User: The target is a DUF3168 domain-containing protein from Bacteroides, possibly just one domain of it, and the design is a 79-residue minibinder.

Target: MTGISVLKSIHSLLSNNTELTAIVNNKMFPLIALSDTAFPFIVYRKGSVNIEYCKDGLIADNFNVEIIVASKTYNESVEIAEIVRNTIELKKIDNIKSIRLSSATEDFNEDTYIQYLTFDTKISL

Starting binder: GYEEARRVGQESLAAAKAVEPKTPEVARFRAELIDFAQEFLDATAGMDPAEDKGKFEEIYEWFMIPARQVLAELRKRNQ

Here is the predicted structure of the unmutated complex.
């Protein structure tokens, strides 16, 4: 039950996707990107943790994972976000039982198009 | 080794806590870095250096090397 394991698993899925790395290369950073990073790039971070009780009384931990796409064009930001979603949504890897997109929002800041994707992950105990 | 990596993690955590944020952005990233470093320390606290070396090294390289870079970036943005 650690956010480290969830982030590592998701990073592994993303970094092994050749369609994605053809666009962003290895520019996938935890928390914040380095100041001189050329666009496009991806930032990932742990969001909130929710504890969920199922009808059988089993406790399941849900981790929110935020994937942030930054690009100089709107169309590229959307293309990358779609690849990210397709790469990780509904995947089962390591102890992650489900990954589902729960929020997708857009922003434009400092001449940069940003896609904020939040995924809910369920972890087996 | 394991002892040195644990010490680096603890030093990174202490260094992140010592940052006094000048902006809400830096404050948010500081809080996230503290959580990130604490999770590393928690995940590695029960490891046996002799039996878990490969797993520890994987977590260290993936997690703490980027976290140290994030700390440096945090300080740069807080200037």
């Amino acid at each position: 039950m650690t956010g480290i394991s969830v982030l590592k698993s998701i990073h592994s899925l993303l970094s092994n996707n050749t369609e994605l790395t053809a666009i962003v290369n290895n520019k996938m950073f935890p928390l914040i990107a380095l100041s001189d990073t050329a666009f496009p790039f991806i930032v990932y971070r742990k969001g909130s943790v929710n504890i969920e009780y199922c009808k059988d009384g089993l406790i399941a931990d849900n981790f929110n994972v935020e994937i942030i796409v930054a690009s100089k064009t709107y169309n590229e930001s959307v293309e990358i976000a779609e690849i990210v979603r397709n790469t990780i949504e509904l995947k089962k890897i390591d102890n992650i039982k489900s990954i589902r997109l729960s929020s997708a929002t857009e922003d434009f800041n400092e001449d940069t198009y940003i896609q904020y994707l939040t995924f809910d992950t369920k972890i087996s105990l | 080794g394991y002892e040195e990596a644990r010490r680096v993690g603890q030093e990174s955590l202490a260094a992140a806590k010592a940052v006094e944020p000048k902006t809400p952005e830096v404050a948010r990233f500081r809080a996230e870095l503290i959580d990130f470093a604490q999770e590393f320390l928690d995940a590695t606290a029960g490891m046996d250096p002799a039996e878990d070396k490969g797993k520890f090294e994987e977590i260290y390289e993936w997690f703490m090397i980027p976290a140290r870079q994030v700390l440096a970036e945090l300080r740069k943005r807080n200037q």

What is the site like?

Reply: It spans the target's N-terminus and a helix just after it, a stretch of mostly loop from Pro30 to Asp36, and a strand bearing Tyr44 to Lys46. None of these binders has been made or assayed, so every structure and outcome is a prediction. Each mutant is built on the best design so far, the baseline, and compared with it.

User: What does Glu58 to Asp do in the binder's third helix?

Reply: It is about level by the score, so the starting design remains the baseline. Neither version has a reliably modelled position on the target, which leaves no contacts to compare.

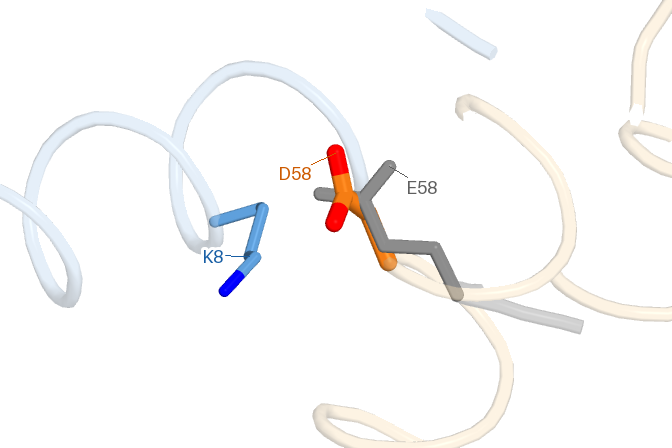
Glu58 to Asp near target Lys8, with the old side chain in gray, the new one in orange and target residues in blue. The close-ups each come from a single predicted structure, whose polar contacts are dashed; the text follows the consensus of the predictions, so the two can differ.

User: And Val70 to Leu, in the same helix?

Reply: This mutant is far superior by the score and becomes the baseline. The binder now takes up a well-defined position, with Leu70 against target Leu31. Leucine is one carbon larger than valine and favors helices more, so better hydrophobic reach and a steadier helix may both contribute.

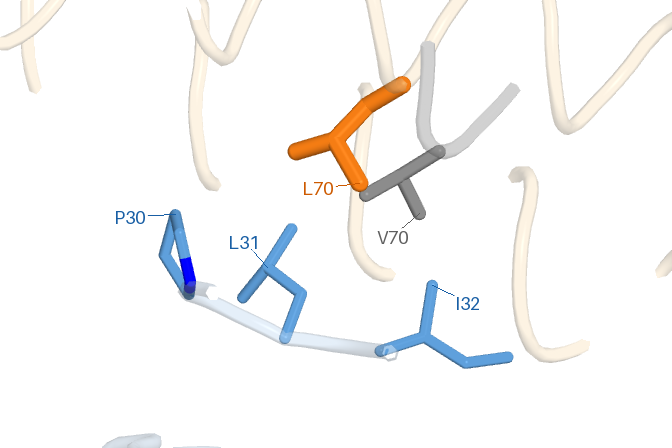
Val70 to Leu beside target Pro30, Leu31 and Ile32.

User: What about Trp62 to Glu?

Reply: It is expected to be a far weaker binder and is discarded. Trp62, in the third helix, lies against target Ile4, Leu7, Lys8, His11 and Tyr44 and hydrogen-bonds to that tyrosine. With glutamate, no dependable binding mode emerges. A smaller, charged side chain probably cannot replace the broad indole ring.

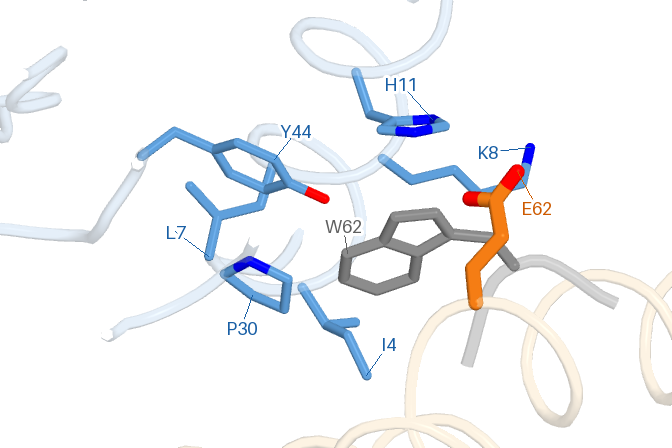
Trp62 to Glu among target Ile4, Leu7, Lys8, His11, Pro30 and Tyr44.

User: How does Glu73 to Met fare?

Reply: By the score it is far inferior, so glutamate stays. Late in the third helix, Glu73 rests on target Leu34 and Ser35 and hydrogen-bonds to both the backbone and side chain of Ser35. The mutant's placement is uncertain, plausibly because methionine offers similar length without the carboxylate oxygens that hold this loop.

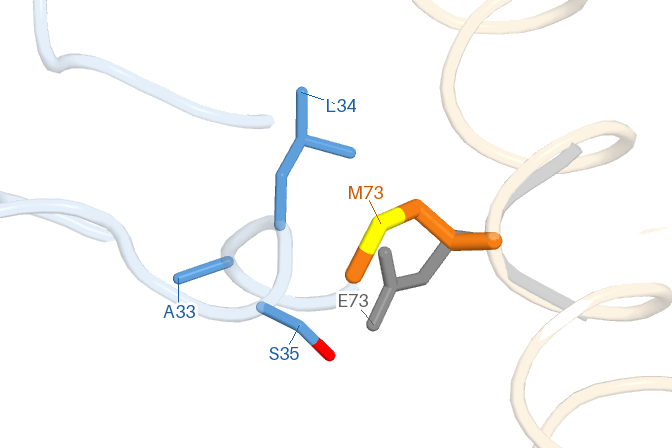
Glu73 to Met, overlaid on the earlier design's pose, with target Ala33, Leu34 and Ser35.

User: What happens with Glu39 to Asp, in the second helix?

Reply: The mutant is expected to be a stronger binder and is the new baseline. Glu39 touches target Ile4, hydrogen-bonds to its backbone and forms a salt bridge with target Lys46. Asp39 keeps only the salt bridge. A shorter side chain may give up less freedom in pairing with the lysine, but the contacts alone don't explain the gain.

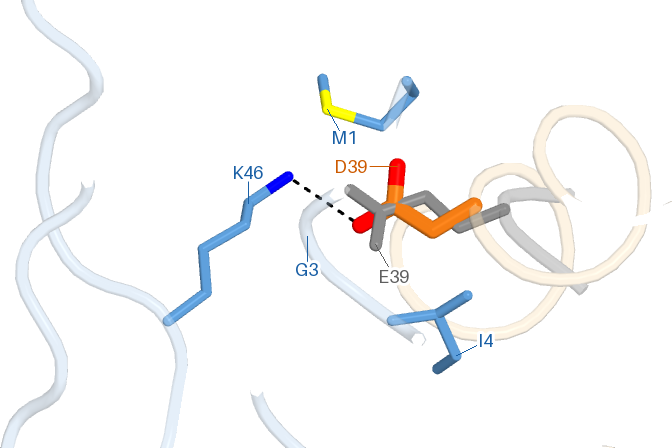
Glu39 to Asp with target Met1, Gly3, Ile4 and Lys46.

User: And Arg77 to Gln, near the binder's C-terminus?

Reply: That is inferior by the score, and arginine is kept. Arg77 lies along target Ile32 and hydrogen-bonds to the backbone of target Ala33, whereas Gln77 only grazes Ile32 and Ser35. Glutamine seems too short to supply both the packing and the hydrogen bond.

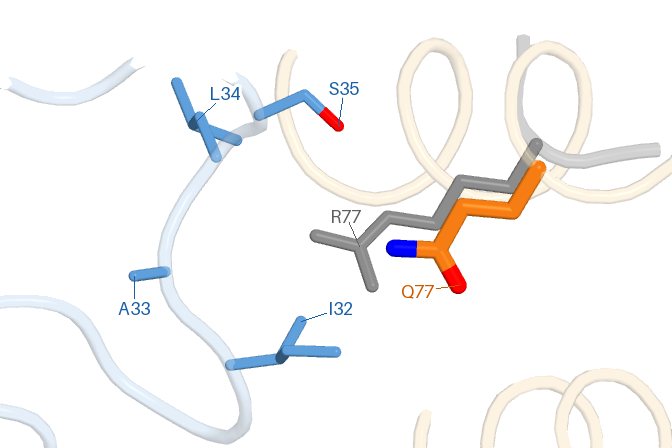
Arg77 to Gln beside target Ile32, Ala33, Leu34 and Ser35.

User: What does Gly9 to Ala do in the first helix?

Reply: A weaker binder is expected, so the baseline stands. Neither residue has a consistent contact with the target, and elsewhere binder Glu32 gains packing on target Leu31. These contacts don't account for the decline, though the added methyl group might disturb how the binder's own helices fit together.

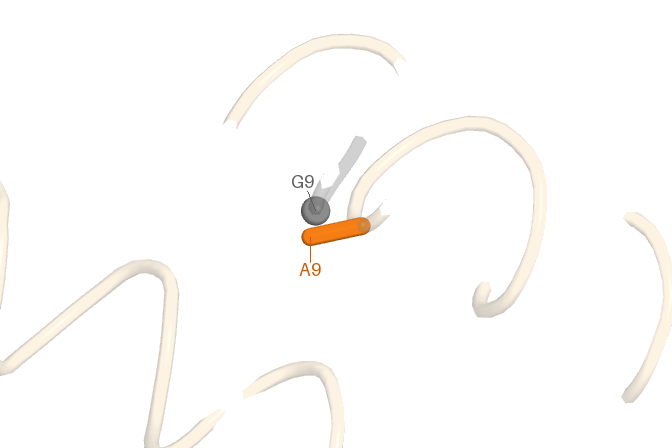
Gly9 to Ala, with no target residue near enough to draw.

User: What about Glu32 to Met together with Pro66 to Asn?

Reply: The double mutant is superior by the score, and both substitutions enter the baseline. Position 32, in the second helix, only brushes target Leu31 and Arg45 before and after, while position 66, in the third, stays against target Pro30. Binder Glu58 loses a salt bridge with target Lys8, but also an unfavorable approach to target Asp94. Removing a mid-helix proline could steady the helix, and methionine may suit a leucine neighbor, but neither substitution can be credited alone.

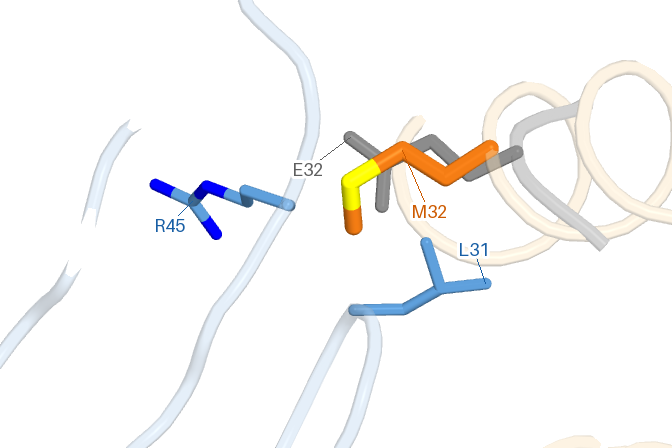
Glu32 to Met near target Leu31 and Arg45.

User: How does Ile59 to Thr compare?

Reply: It is expected to be a stronger binder and takes over as the baseline. In the third helix, Ile59 touches target Lys8, while Thr59 touches both Lys8 and Met1. Binder Met47 and Phe56 also come to rest on Met1, and binder Phe40 on target Ile4, though binder Phe36 leaves target Pro30. The gain may come from a closer fit around the target's N-terminus.

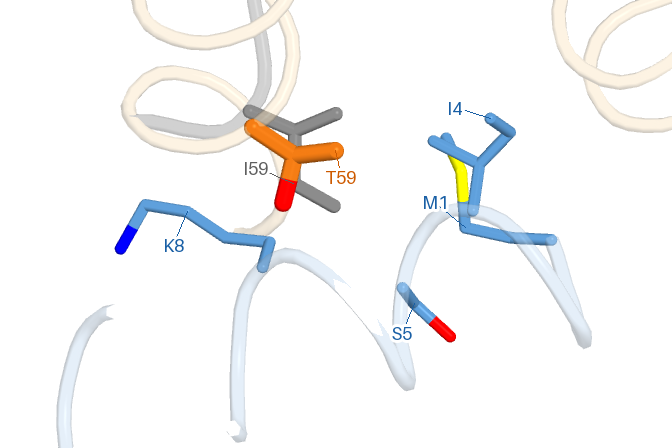
Ile59 to Thr with target Met1, Ile4, Ser5 and Lys8.

User: And Phe29 to Leu, in the second helix?

Reply: The score marks it as inferior, so phenylalanine remains. Binder Phe29 packs against target Ile32, which leucine hardly reaches. Binder Met32 gains contact with target Leu31, but that apparently fails to make up for the larger ring.

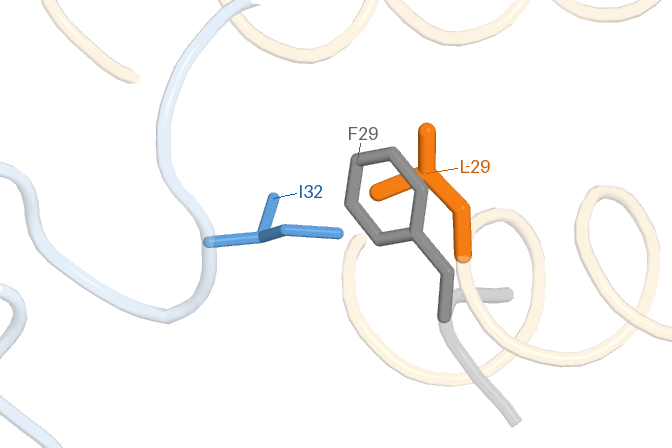
Phe29 to Leu beside target Ile32.

User: What comes of pairing Phe36 to Leu with Asp39 to Leu?

Reply: This mutant is expected to be a far weaker binder and is dropped, and its position on the target is unresolved. In the baseline's second helix, Phe36 spans target Ile4 and Leu31, while Asp39 now touches Ile4 as well as pairing with target Lys46. The leucines remove an aromatic ring and a charge at once, so either loss, or both, could be responsible.

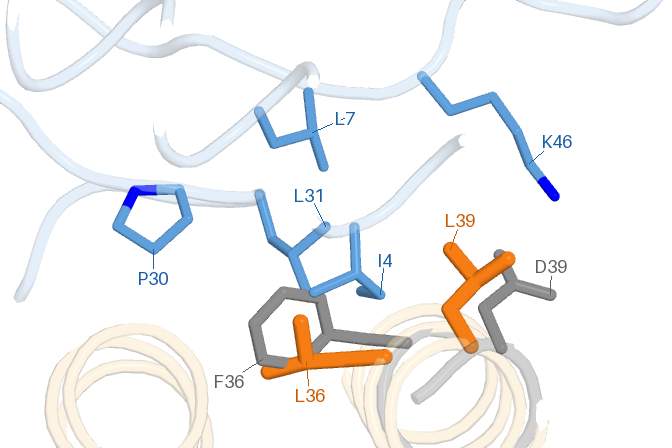
Phe36 to Leu and Asp39 to Leu, overlaid on the earlier design's pose, with target Ile4, Leu7, Pro30, Leu31 and Lys46.

User: What does Glu73 to Asn do?

Reply: It is inferior by the score and is not kept. Asn73 still hydrogen-bonds to target Ser35 and adds a bond to the target's Ala33 backbone, but it loses the Ser35 backbone bond and the packing on Leu34 and Ser35. Binder Met47 also leaves target Met1. Taken with the methionine mutant, this suggests that the loop favors both polarity and reach.

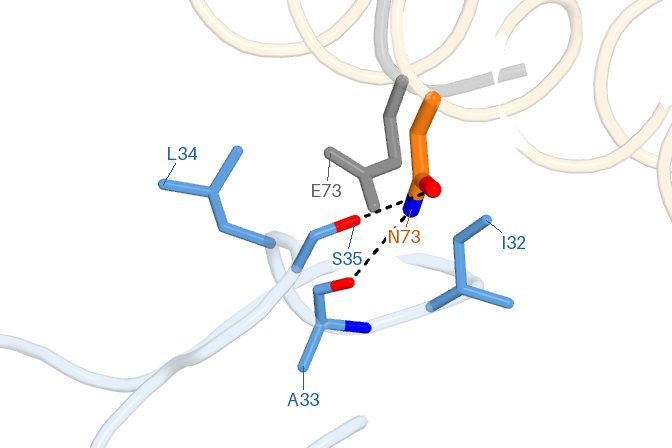
Glu73 to Asn beside target Ile32, Ala33, Leu34 and Ser35.

User: And Thr59 to Tyr?

Reply: The two are roughly tied by the score, so threonine stays. Tyr59 keeps target Lys8, trades Met1 for Ile4 and Ser5, and hydrogen-bonds to the Ser5 backbone. Binder Met32 gains target Leu31 and Ile32, and binder Phe36 regains target Pro30, but binder Phe36, Asp39 and Phe40 all lose Ile4. The gains and losses seem to cancel, so small size is not what this position requires.

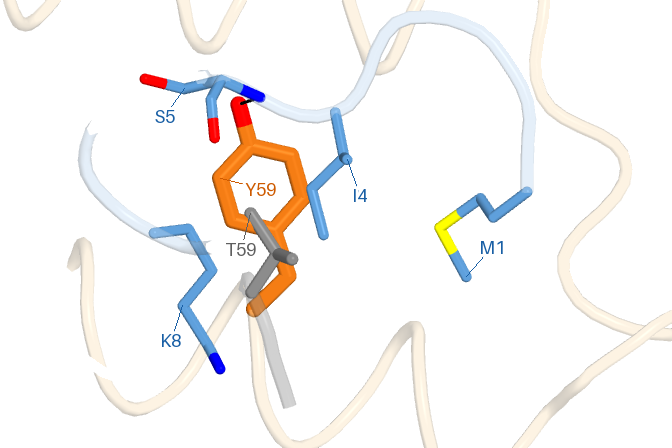
Thr59 to Tyr with target Met1, Ile4, Ser5 and Lys8.

User: What about Ala43 to Leu combined with Leu70 to Tyr?

Reply: The pair is expected to give a weaker binder, and neither is retained. In the second helix, position 43 shifts from target Met1 to Ile4. Tyr70 extends beyond target Leu31 to Pro30, Ile32 and Leu34, and hydrogen-bonds to the backbone at Pro30 and Ile32. The binder gains other contacts too, including a salt bridge from its Lys55 to target Asp94, yet its Phe40 loses Ile4 and its Met47 and Phe56 lose Met1. The added bulk may unseat the target's N-terminus, though the two effects can't be separated.

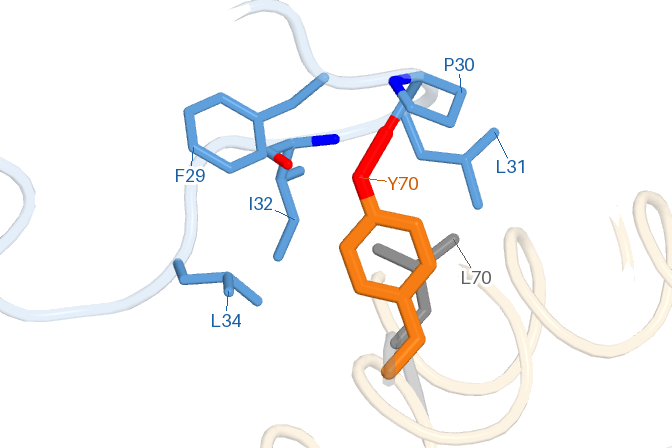
Leu70 to Tyr with target Phe29, Pro30, Leu31, Ile32 and Leu34.

User: How does Phe40 to His turn out?

Reply: By the score it is inferior, leaving the baseline unchanged. Phe40 presses on target Ile4 from the second helix, whereas His40 only skims it, and binder Ala43, Met47 and Phe56 all lose target Met1. A smaller, more polar ring probably supports this hydrophobic cluster less well.

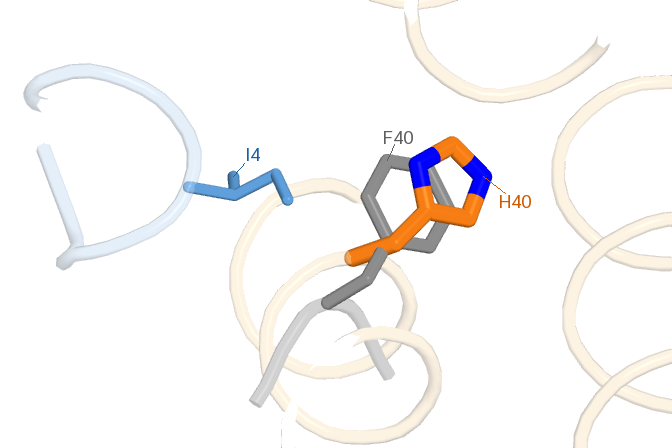
Phe40 to His beside target Ile4.

User: And Met47 to Ile along with Arg77 to Ile?

Reply: A weaker binder is expected, and the pair is set aside. Position 47, in a binder loop, touches target Met1 either way. Ile77 has no lasting target contact, giving up Ile32 and the Ala33 backbone. Binder Lys76 swaps packing on target Ser35 for a hydrogen bond, and binder Met32 gains target Leu31. Losing arginine fits the glutamine result, but position 47 may contribute too.

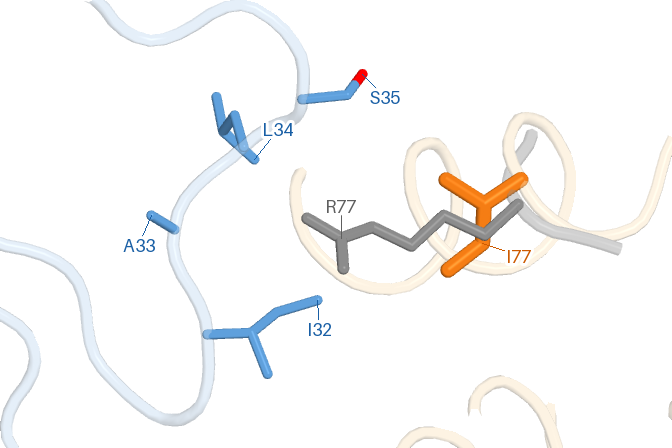
Arg77 to Ile beside target Ile32, Ala33, Leu34 and Ser35.

User: What about Trp62 to Gln with Arg77 to Tyr?

Reply: This mutant is far inferior by the score and is not carried forward. The baseline's Trp62 covers target Leu7, Lys8, His11, Pro30 and Tyr44 and hydrogen-bonds to Tyr44, while its Arg77 holds target Ile32 and Ala33. Without them, the binder finds no convincing placement. Each position also suffers when changed alone, so both may contribute.

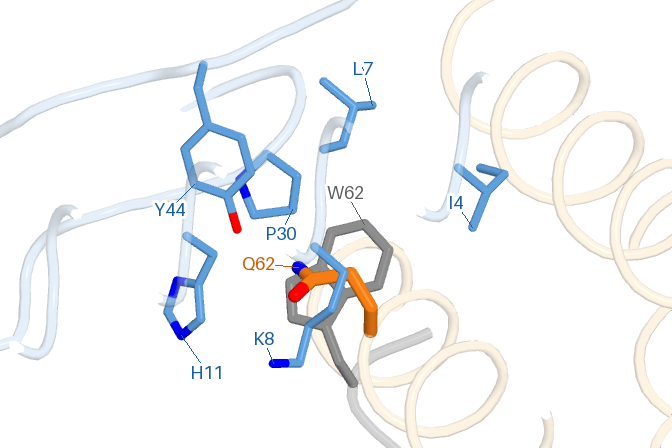
Trp62 to Gln, overlaid on the earlier design's pose, with target Ile4, Leu7, Lys8, His11, Pro30 and Tyr44.

User: Which design is best overall?

Reply: It is the one carrying Glu32 to Met, Glu39 to Asp, Ile59 to Thr, Pro66 to Asn and Val70 to Leu. It is expected to be a far stronger binder than the start, and its interface is modelled with confidence.

Final binder: GYEEARRVGQESLAAAKAVEPKTPEVARFRAMLIDFAQDFLDATAGMDPAEDKGKFEETYEWFMINARQLLAELRKRNQ

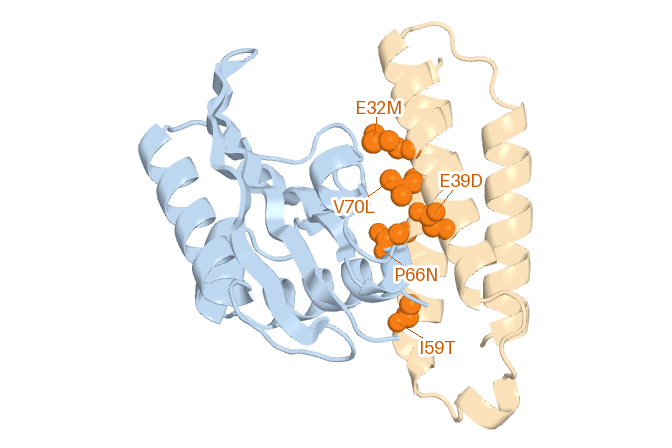
The final complex, with the target in pale blue, the binder in pale orange and side chains that differ from the start as orange spheres.

User: What does this target want from a binder?

Reply: The predictions favor hydrophobic packing from the second and third helices, edged by polar contacts. Binder Trp62 supplies a large aromatic against the target's helix and Tyr44. Leucine at 70 suits target Leu31, and phenylalanines at 29 and 40 suit target Ile32 and Ile4. Binder Phe36 links Ile4 and Leu31, while binder Ala43, Met47 and Phe56 gather around target Met1. Threonine and tyrosine do about equally well at 59, and Met32 and Asn66 are supported only as a pair.

At the edges, the predictions favor aspartate at 39 for target Lys46, and long polar side chains, glutamate at 73 and arginine at 77, for the target's Ile32 to Ser35 loop. Salt bridges also join binder Glu58 to target Lys8 and binder Lys76 to target Asp36. The predictions argue against shrinking the rings at 29, 40 and 62, shortening 73 or 77, making 73 nonpolar, or putting alanine in place of binder Gly9. They also caution against adding contacts that come at the expense of existing packing around target Met1 and Ile4.